The binder covered a largely nonpolar surface on the pyocin activator protein PrtN. Leucines from the target's strands lay among prolines and phenylalanines from its loops and a helix, accompanied by a histidine and a few charged side chains.

Target sequence: MSTPPDPTLAAALERELFARFGPLLGGDDLWGALGYPSMEAFRQALARNQLPVPVFPLPHRRGKFALVKDVAQWLAACRATATRPTPYSCLP

The starting design, an 85-residue minibinder: SNAALIFSPEEQAGLIRVVLRSIDEGREIPPAKAAEEIFEVFRQNGVISDRQFRELRRAIRRNAGLSRRAFKRLLRREAARVLAQ

The predicted pose of the binder on its target:
Amino acid sequence: MSTPPDPTLAAALERELFARFGPLLGGDDLWGALGYPSMEAFRQALARNQLPVPVFPLPHRRGKFALVKDVAQWLAACRATATRPTPYSCLP
Amino acid sequence: SNAALIFSPEEQAGLIRVVLRSIDEGREIPPAKAAEEIFEVFRQNGVISDRQFRELRRAIRRNAGLSRRAFKRLLRREAARVLAQ
């Protein structure tokens, strides 16, 4: 199990992501922020229910979306894991 | 059912802008239908509570006869009120 994310880092990441994208990440910004090398890799992970954050469609909009709040929390958790010798919580 | 997330006033305004933009992008869809569908997705994903959704749906349906421009203006005001609760 990963180290709990630093709440200060999660809040700072949320502010930065919100400033650029608003409350939702979608499209290329989303799979890029999650660390996938391509839309195809993202779609495969989605189909296998392996995405690290909740992802949902919006009516009349193409693609999938995630809350910036959830992505920020996940990114902070990834950083906490990277500072410890524990390999598993942040696989895209 | 998911508990609703807590959003700041700036985040609430951002969520409203997402809805309004989706209405603009779904021009072939009546704006009331588009708005209700988006808020249903928000409810399903914990972005708004069941209570907030019911209040928004009521306001949307009561005003479905407005022009697209008037509906968007009303929705901005009503969503700001409901999300602030």

The binder's first helix ran past target Phe18, Pro23 and Leu24, its second helix met the target loop from Phe56 to His60, and its N-terminal loop lay against target Lys69. All structures and binding effects described here were computed, and none was measured. Each trial was compared with the parent sequence, meaning the best design up to that point.

Judged against the parent sequence, p.Gly14Leu/p.Phe42Met conferred diminished predicted binding in trial 1. In the first helix, binder Gly14 had only grazed target Pro23, whereas leucine rested against target Phe18 and Ala19. In the second helix, methionine lost the faint contact of binder Phe42 with target Leu58. Binder Ile6 and Phe7 also let go of target Lys69. The cost could not be assigned to either mutation alone.

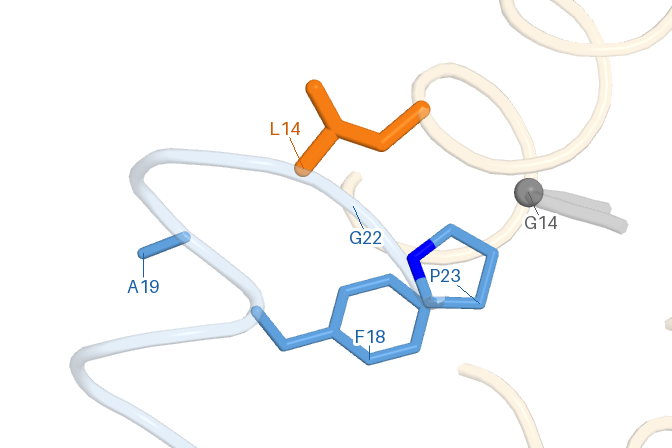
The p.Gly14Leu site, with the old side chain in gray, the new one in orange, and target Phe18, Ala19, Gly22 and Pro23 in blue. Each close-up shows one of several predicted models, with close polar atoms joined by dashes; the discussion ignores those that don't recur across predictions.

In the modelled complex, p.Glu37Met, in trial 2, was a strongly affinity-reducing mutation. Binder Glu37, in the second helix, had lain against target Pro59 and hydrogen-bonded to target His60. With methionine, the binder could not be placed reliably. Methionine has a similar reach but no carboxylate, which suggested that an acidic tip suited the neighborhood of this histidine.

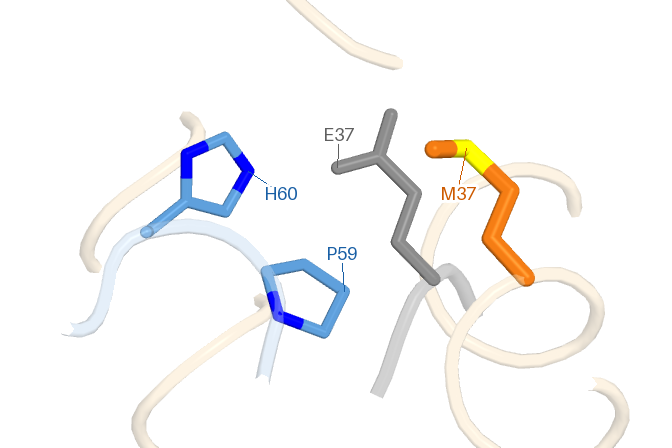
The p.Glu37Met site beside target Pro59 and His60.

Checked in silico in trial 3, p.Leu15Lys looked like a major downgrade. Binder Leu15 had covered target Pro23 from the first helix, and the lysine variant yielded no dependable binding arrangement. Burying a charge against a nonpolar ring strips away water without compensation, a likely reason for the loss.

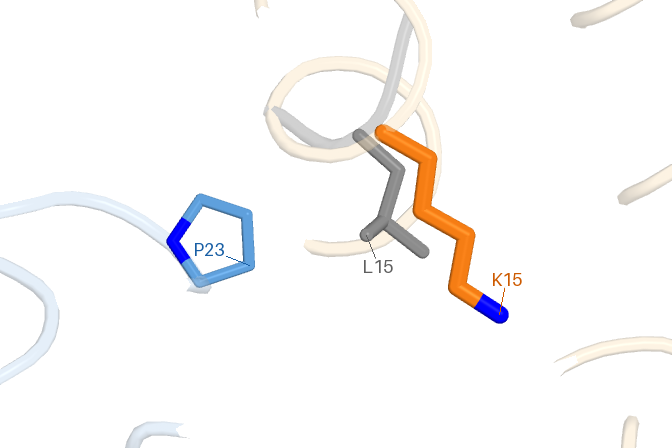
The p.Leu15Lys variant laid onto the parent's pose, near target Pro23.

Introducing p.Asn45Gly in trial 4 decreased the binder's predicted affinity. Binder Asn45, late in the second helix, had leaned on target Phe56, and without it the docking became uncertain. Glycine offers no side chain to an aromatic ring and tends to loosen helices, so either effect could have contributed.

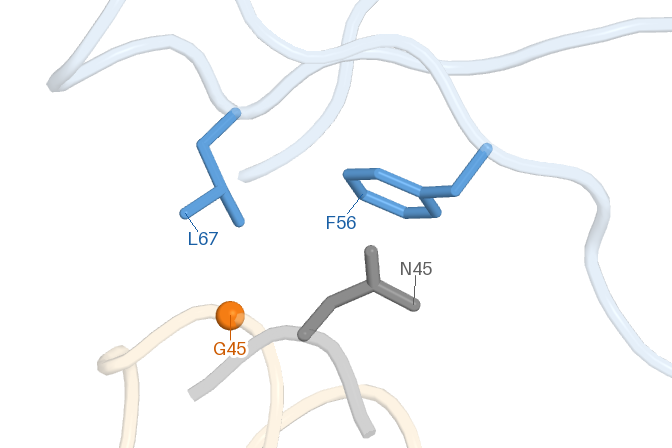
The p.Asn45Gly site with target Phe56 and Leu67.

Trial 5, p.Ile29Leu: computed binding held about steady, and the parent sequence was retained. Both isomers reached target His60 from a binder loop, so their branching seemed to matter little. Elsewhere, binder Phe7 gained contact with target Leu67 and binder Val47 with target Phe56, while binder Glu37 lost its hydrogen bond to target His60.

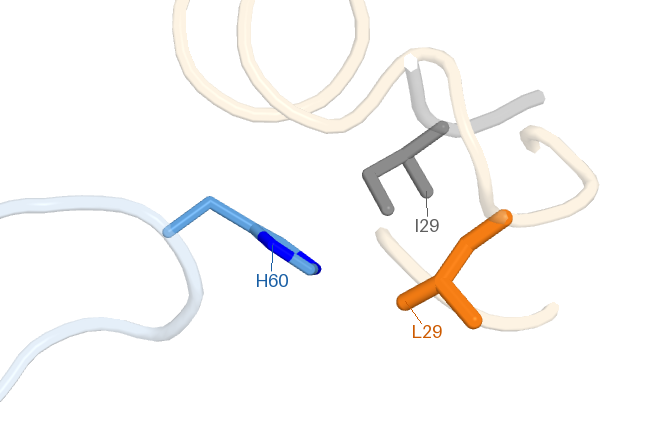
The p.Ile29Leu site next to target His60.

With p.Gly14Glu in trial 6, the binder was expected to bind less avidly. Glutamate pressed against target Phe18 and Pro23, where glycine had scarcely reached the proline. More contact was therefore no guarantee of improvement. The side chain may have crowded the first helix against the target, besides bringing a charge to a nonpolar patch.

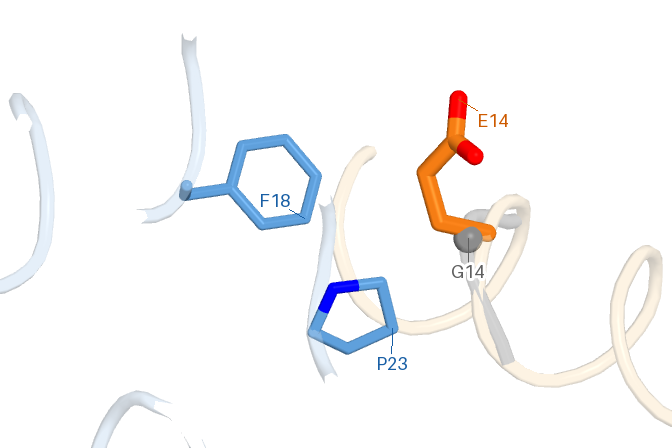
The p.Gly14Glu site with target Phe18 and Pro23.

Relative to the parent sequence, p.Val41Phe conferred greatly diminished predicted binding in trial 7. Binder Val41, in the second helix, had nestled against target Phe56 and Pro59. No trustworthy complex emerged with phenylalanine, probably because its ring needed more room than this target loop allowed.

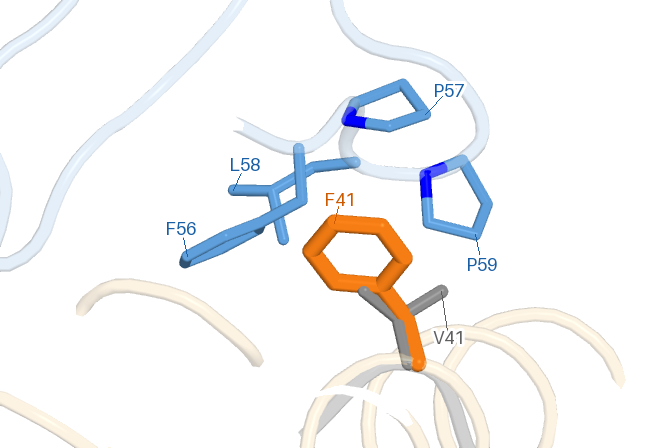
The p.Val41Phe variant superimposed on the parent's pose, with target Phe56, Pro57, Leu58 and Pro59.

For the binder in its computed complex, p.Phe7Leu/p.Ser22Ala, in trial 8, was an affinity-reducing pair. Binder Phe7 had rested on target Lys69 from the N-terminal loop, and binder Ser22 had brushed target Pro59, His60 and Arg61 from the first helix. Neither smaller replacement kept a consistent contact, and this trial could not separate their effects.

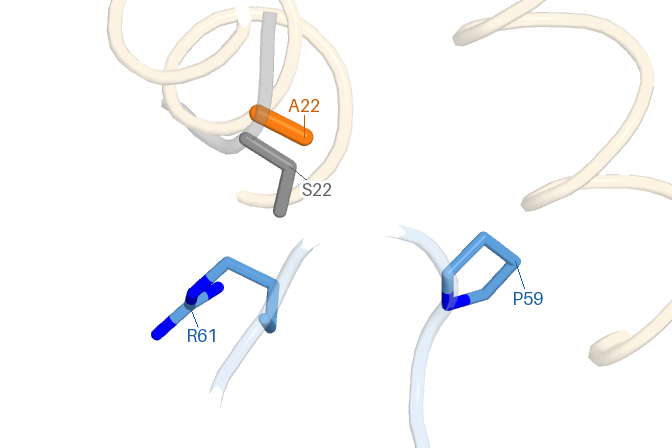
The p.Ser22Ala site near target Pro59 and Arg61.

Examined computationally in trial 9, p.Glu37Arg looked like a downgrade. Arginine only skimmed target Pro59 and did not reproduce glutamate's hydrogen bond to target His60. Binder Val41 also slipped off target Pro59. Neutral and positive replacements had now both fared poorly, pointing to a preference for glutamate. The hydrogen bond was unlikely to be the whole reason, since trial 5 had lost it at no apparent net cost.

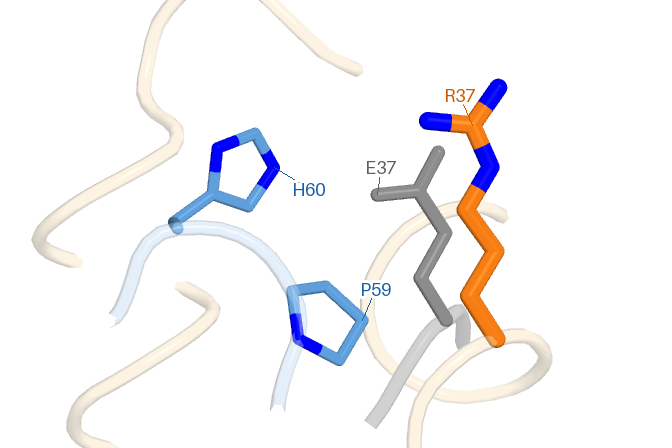
The p.Glu37Arg site beside target Pro59 and His60.

Placing p.Gly14Tyr in the binder in trial 10 sharply decreased its modelled affinity. Glycine had sat just within reach of target Pro23, while the tyrosine variant found no convincing position on the target. Together with the leucine and glutamate variants, this suggested that the site was best left without a side chain.

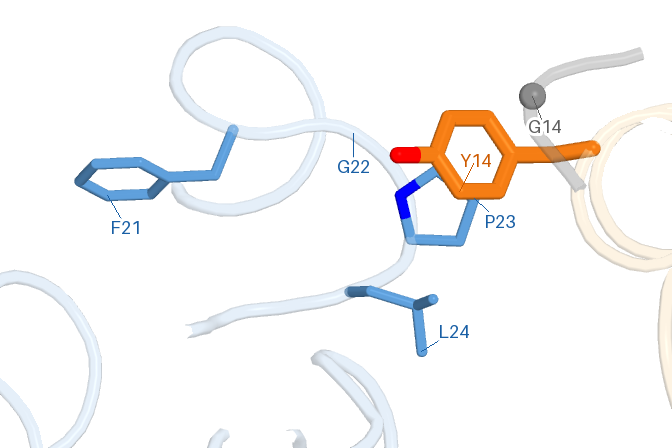
The p.Gly14Tyr site with target Phe21, Gly22, Pro23 and Leu24.

Trial 11, p.Asn2Asp/p.Gly26Asn: predicted binding improved, and both mutations entered the parent sequence. Binder position 2, in the N-terminal loop, had no lasting target contact before or after. In the loop following the first helix, binder Asn26 settled against target His60, which glycine had hardly touched. Binder Phe7 and Val47 also picked up target Leu67 and Phe56, respectively, as they had without net benefit in trial 5. Fuller coverage of the histidine was a plausible explanation, but neither mutation was tested alone.

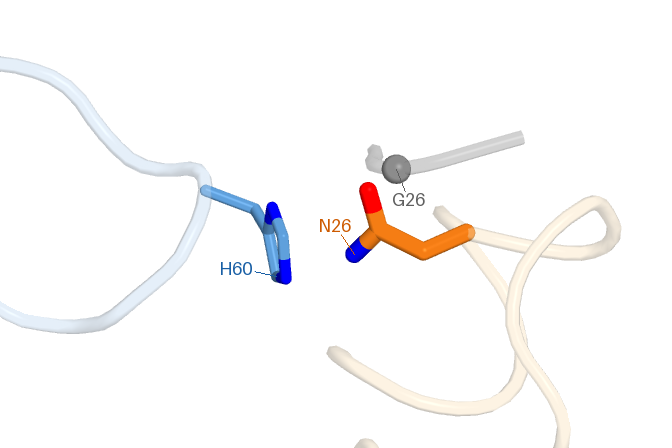
The p.Gly26Asn site next to target His60.

With p.Leu15Tyr in trial 12, the binder was predicted to bind far more avidly, and this variant became the parent sequence. Tyrosine lay on target Pro23 as leucine had, and binder Val18 now joined it there. Aromatic faces stack favorably on proline rings, which may explain the gain. It came even though binder Ile6 lost its backbone hydrogen bond to target Lys69 and binder Phe7 left target Leu67 and Lys69.

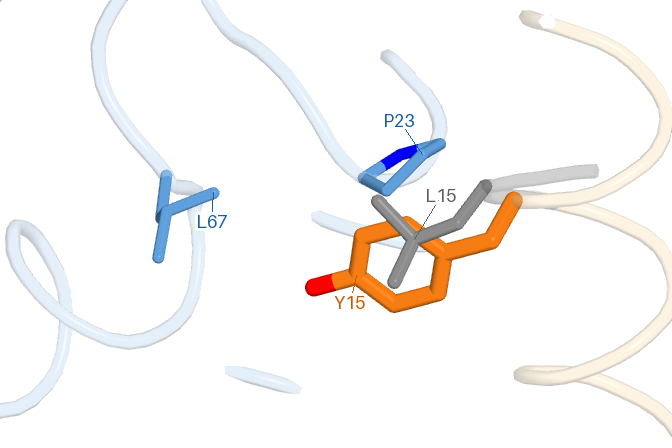
The p.Leu15Tyr site with target Pro23 and Leu67.

Set against that parent sequence, p.Val18Leu/p.Asn45Met conferred much weaker computed binding in trial 13. In the first helix, binder Leu18 met target Pro23 and Leu24 just as valine had. In the second, binder Met45 took over asparagine's contact with target Phe56. These unchanged partners did not explain the loss, and either mutation could have been responsible.

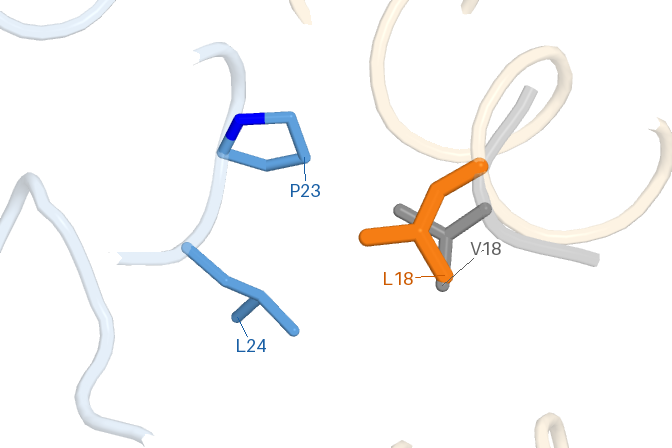
The p.Val18Leu site beside target Pro23 and Leu24.

In the predicted complex, p.Tyr15Phe, in trial 14, was an affinity-enhancing mutation, and it was carried into the parent sequence. Phenylalanine kept the contact with target Pro23 and added target Leu24 and Leu67. Removing the hydroxyl probably let the ring sit more comfortably among these leucines, whose side chains cannot form hydrogen bonds. Binder Ile6 and Phe7 returned to target Lys69, and binder Glu10 met target Phe18. In exchange, binder Glu11 lost its salt bridge to target Lys69, and binder Val18 left target Pro23.

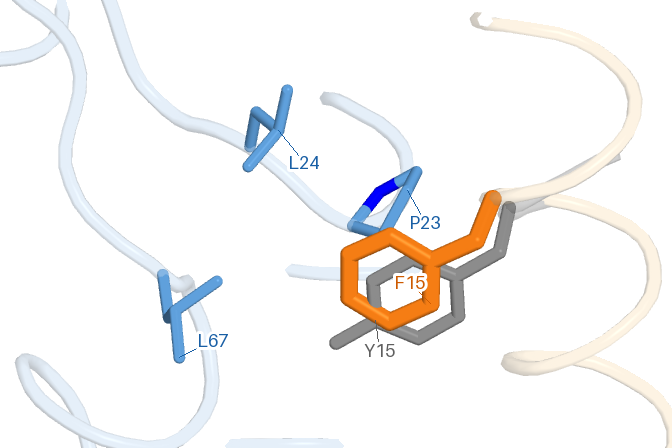
The p.Tyr15Phe site with target Pro23, Leu24 and Leu67.

Tested in silico in trial 15, p.Glu11Tyr/p.Phe15Trp looked like a severe downgrade. In the first helix, binder Tyr11 replaced a like-charge encounter with target Glu14 by a hydrogen bond and stayed against target Phe18. Binder Trp15 retained all of phenylalanine's partners. However, binder Leu5, Ile6 and Phe7 all lost target Lys69, and binder Arg21 came near the similarly charged target Arg61. Extra bulk at either mutated position may have shifted the binder.

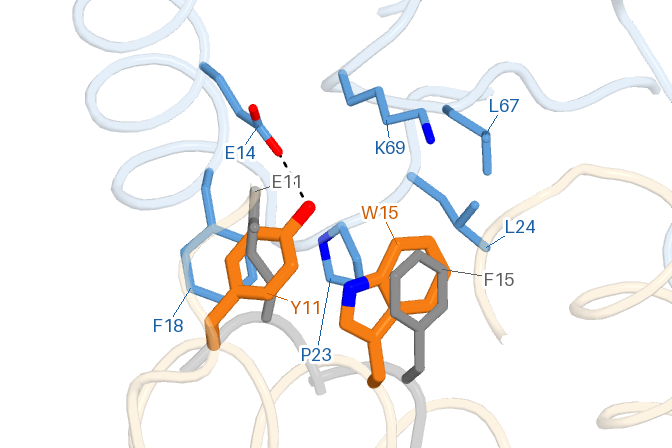
The p.Glu11Tyr/p.Phe15Trp sites with target Glu14, Phe18, Pro23, Leu24, Leu67 and Lys69.

Introducing p.Phe7Leu by itself in trial 16 decreased the expected affinity. Leucine made only glancing contact with target Lys69, where phenylalanine had sat snugly, and the backbone hydrogen bond from binder Ile6 to that lysine disappeared. Binder Phe15 also lost target Leu24, although binder Glu11 regained its salt bridge. In keeping with trial 8, an aromatic ring seemed better able to hold this loop along the lysine.

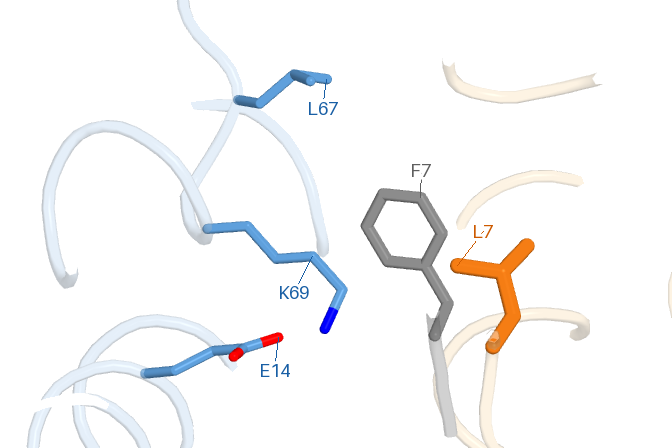
The p.Phe7Leu site near target Glu14, Leu67 and Lys69.

The best design overall came from trial 14 and carried p.Asn2Asp/p.Leu15Phe/p.Gly26Asn. It was predicted to bind far better than the starting design, and its interface was modelled with confidence.

Final sequence: SDAALIFSPEEQAGFIRVVLRSIDENREIPPAKAAEEIFEVFRQNGVISDRQFRELRRAIRRNAGLSRRAFKRLLRREAARVLAQ

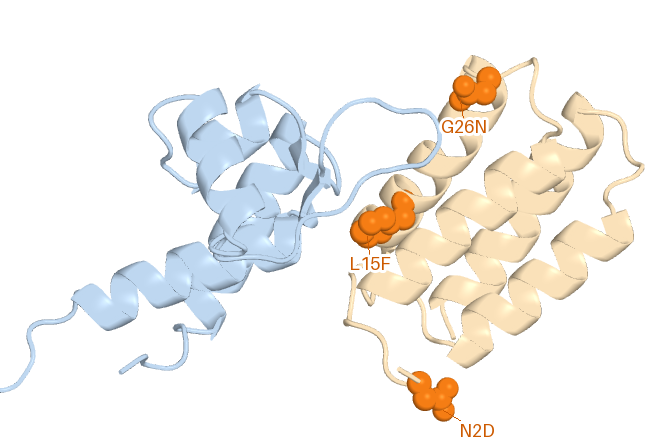
The whole final complex, with the target in pale blue, the binder in pale orange, and the side chains of p.Asn2Asp/p.Leu15Phe/p.Gly26Asn as orange spheres.

Against this target, the predictions most clearly favored an aromatic ring at binder position 15, preferably phenylalanine, facing target Pro23, Leu24 and Leu67. They also favored binder Phe7 along target Lys69, compact binder Val41 against target Phe56 and Pro59, acidic binder Glu37 beside target His60, and binder Asn45 on target Phe56. Binder Asn26, also at the histidine, was favored in combination with Asp2, while binder position 29 accepted isoleucine or leucine.

The predictions argued against replacing binder Gly14, putting lysine at position 15, enlarging position 41 to phenylalanine, shrinking position 7 to leucine or position 45 to glycine, and trading the acid at position 37 for methionine or arginine. Joint enlargement of binder positions 18 and 45, or 11 and 15, was also strongly disfavored, even though those residues kept their partners on the target.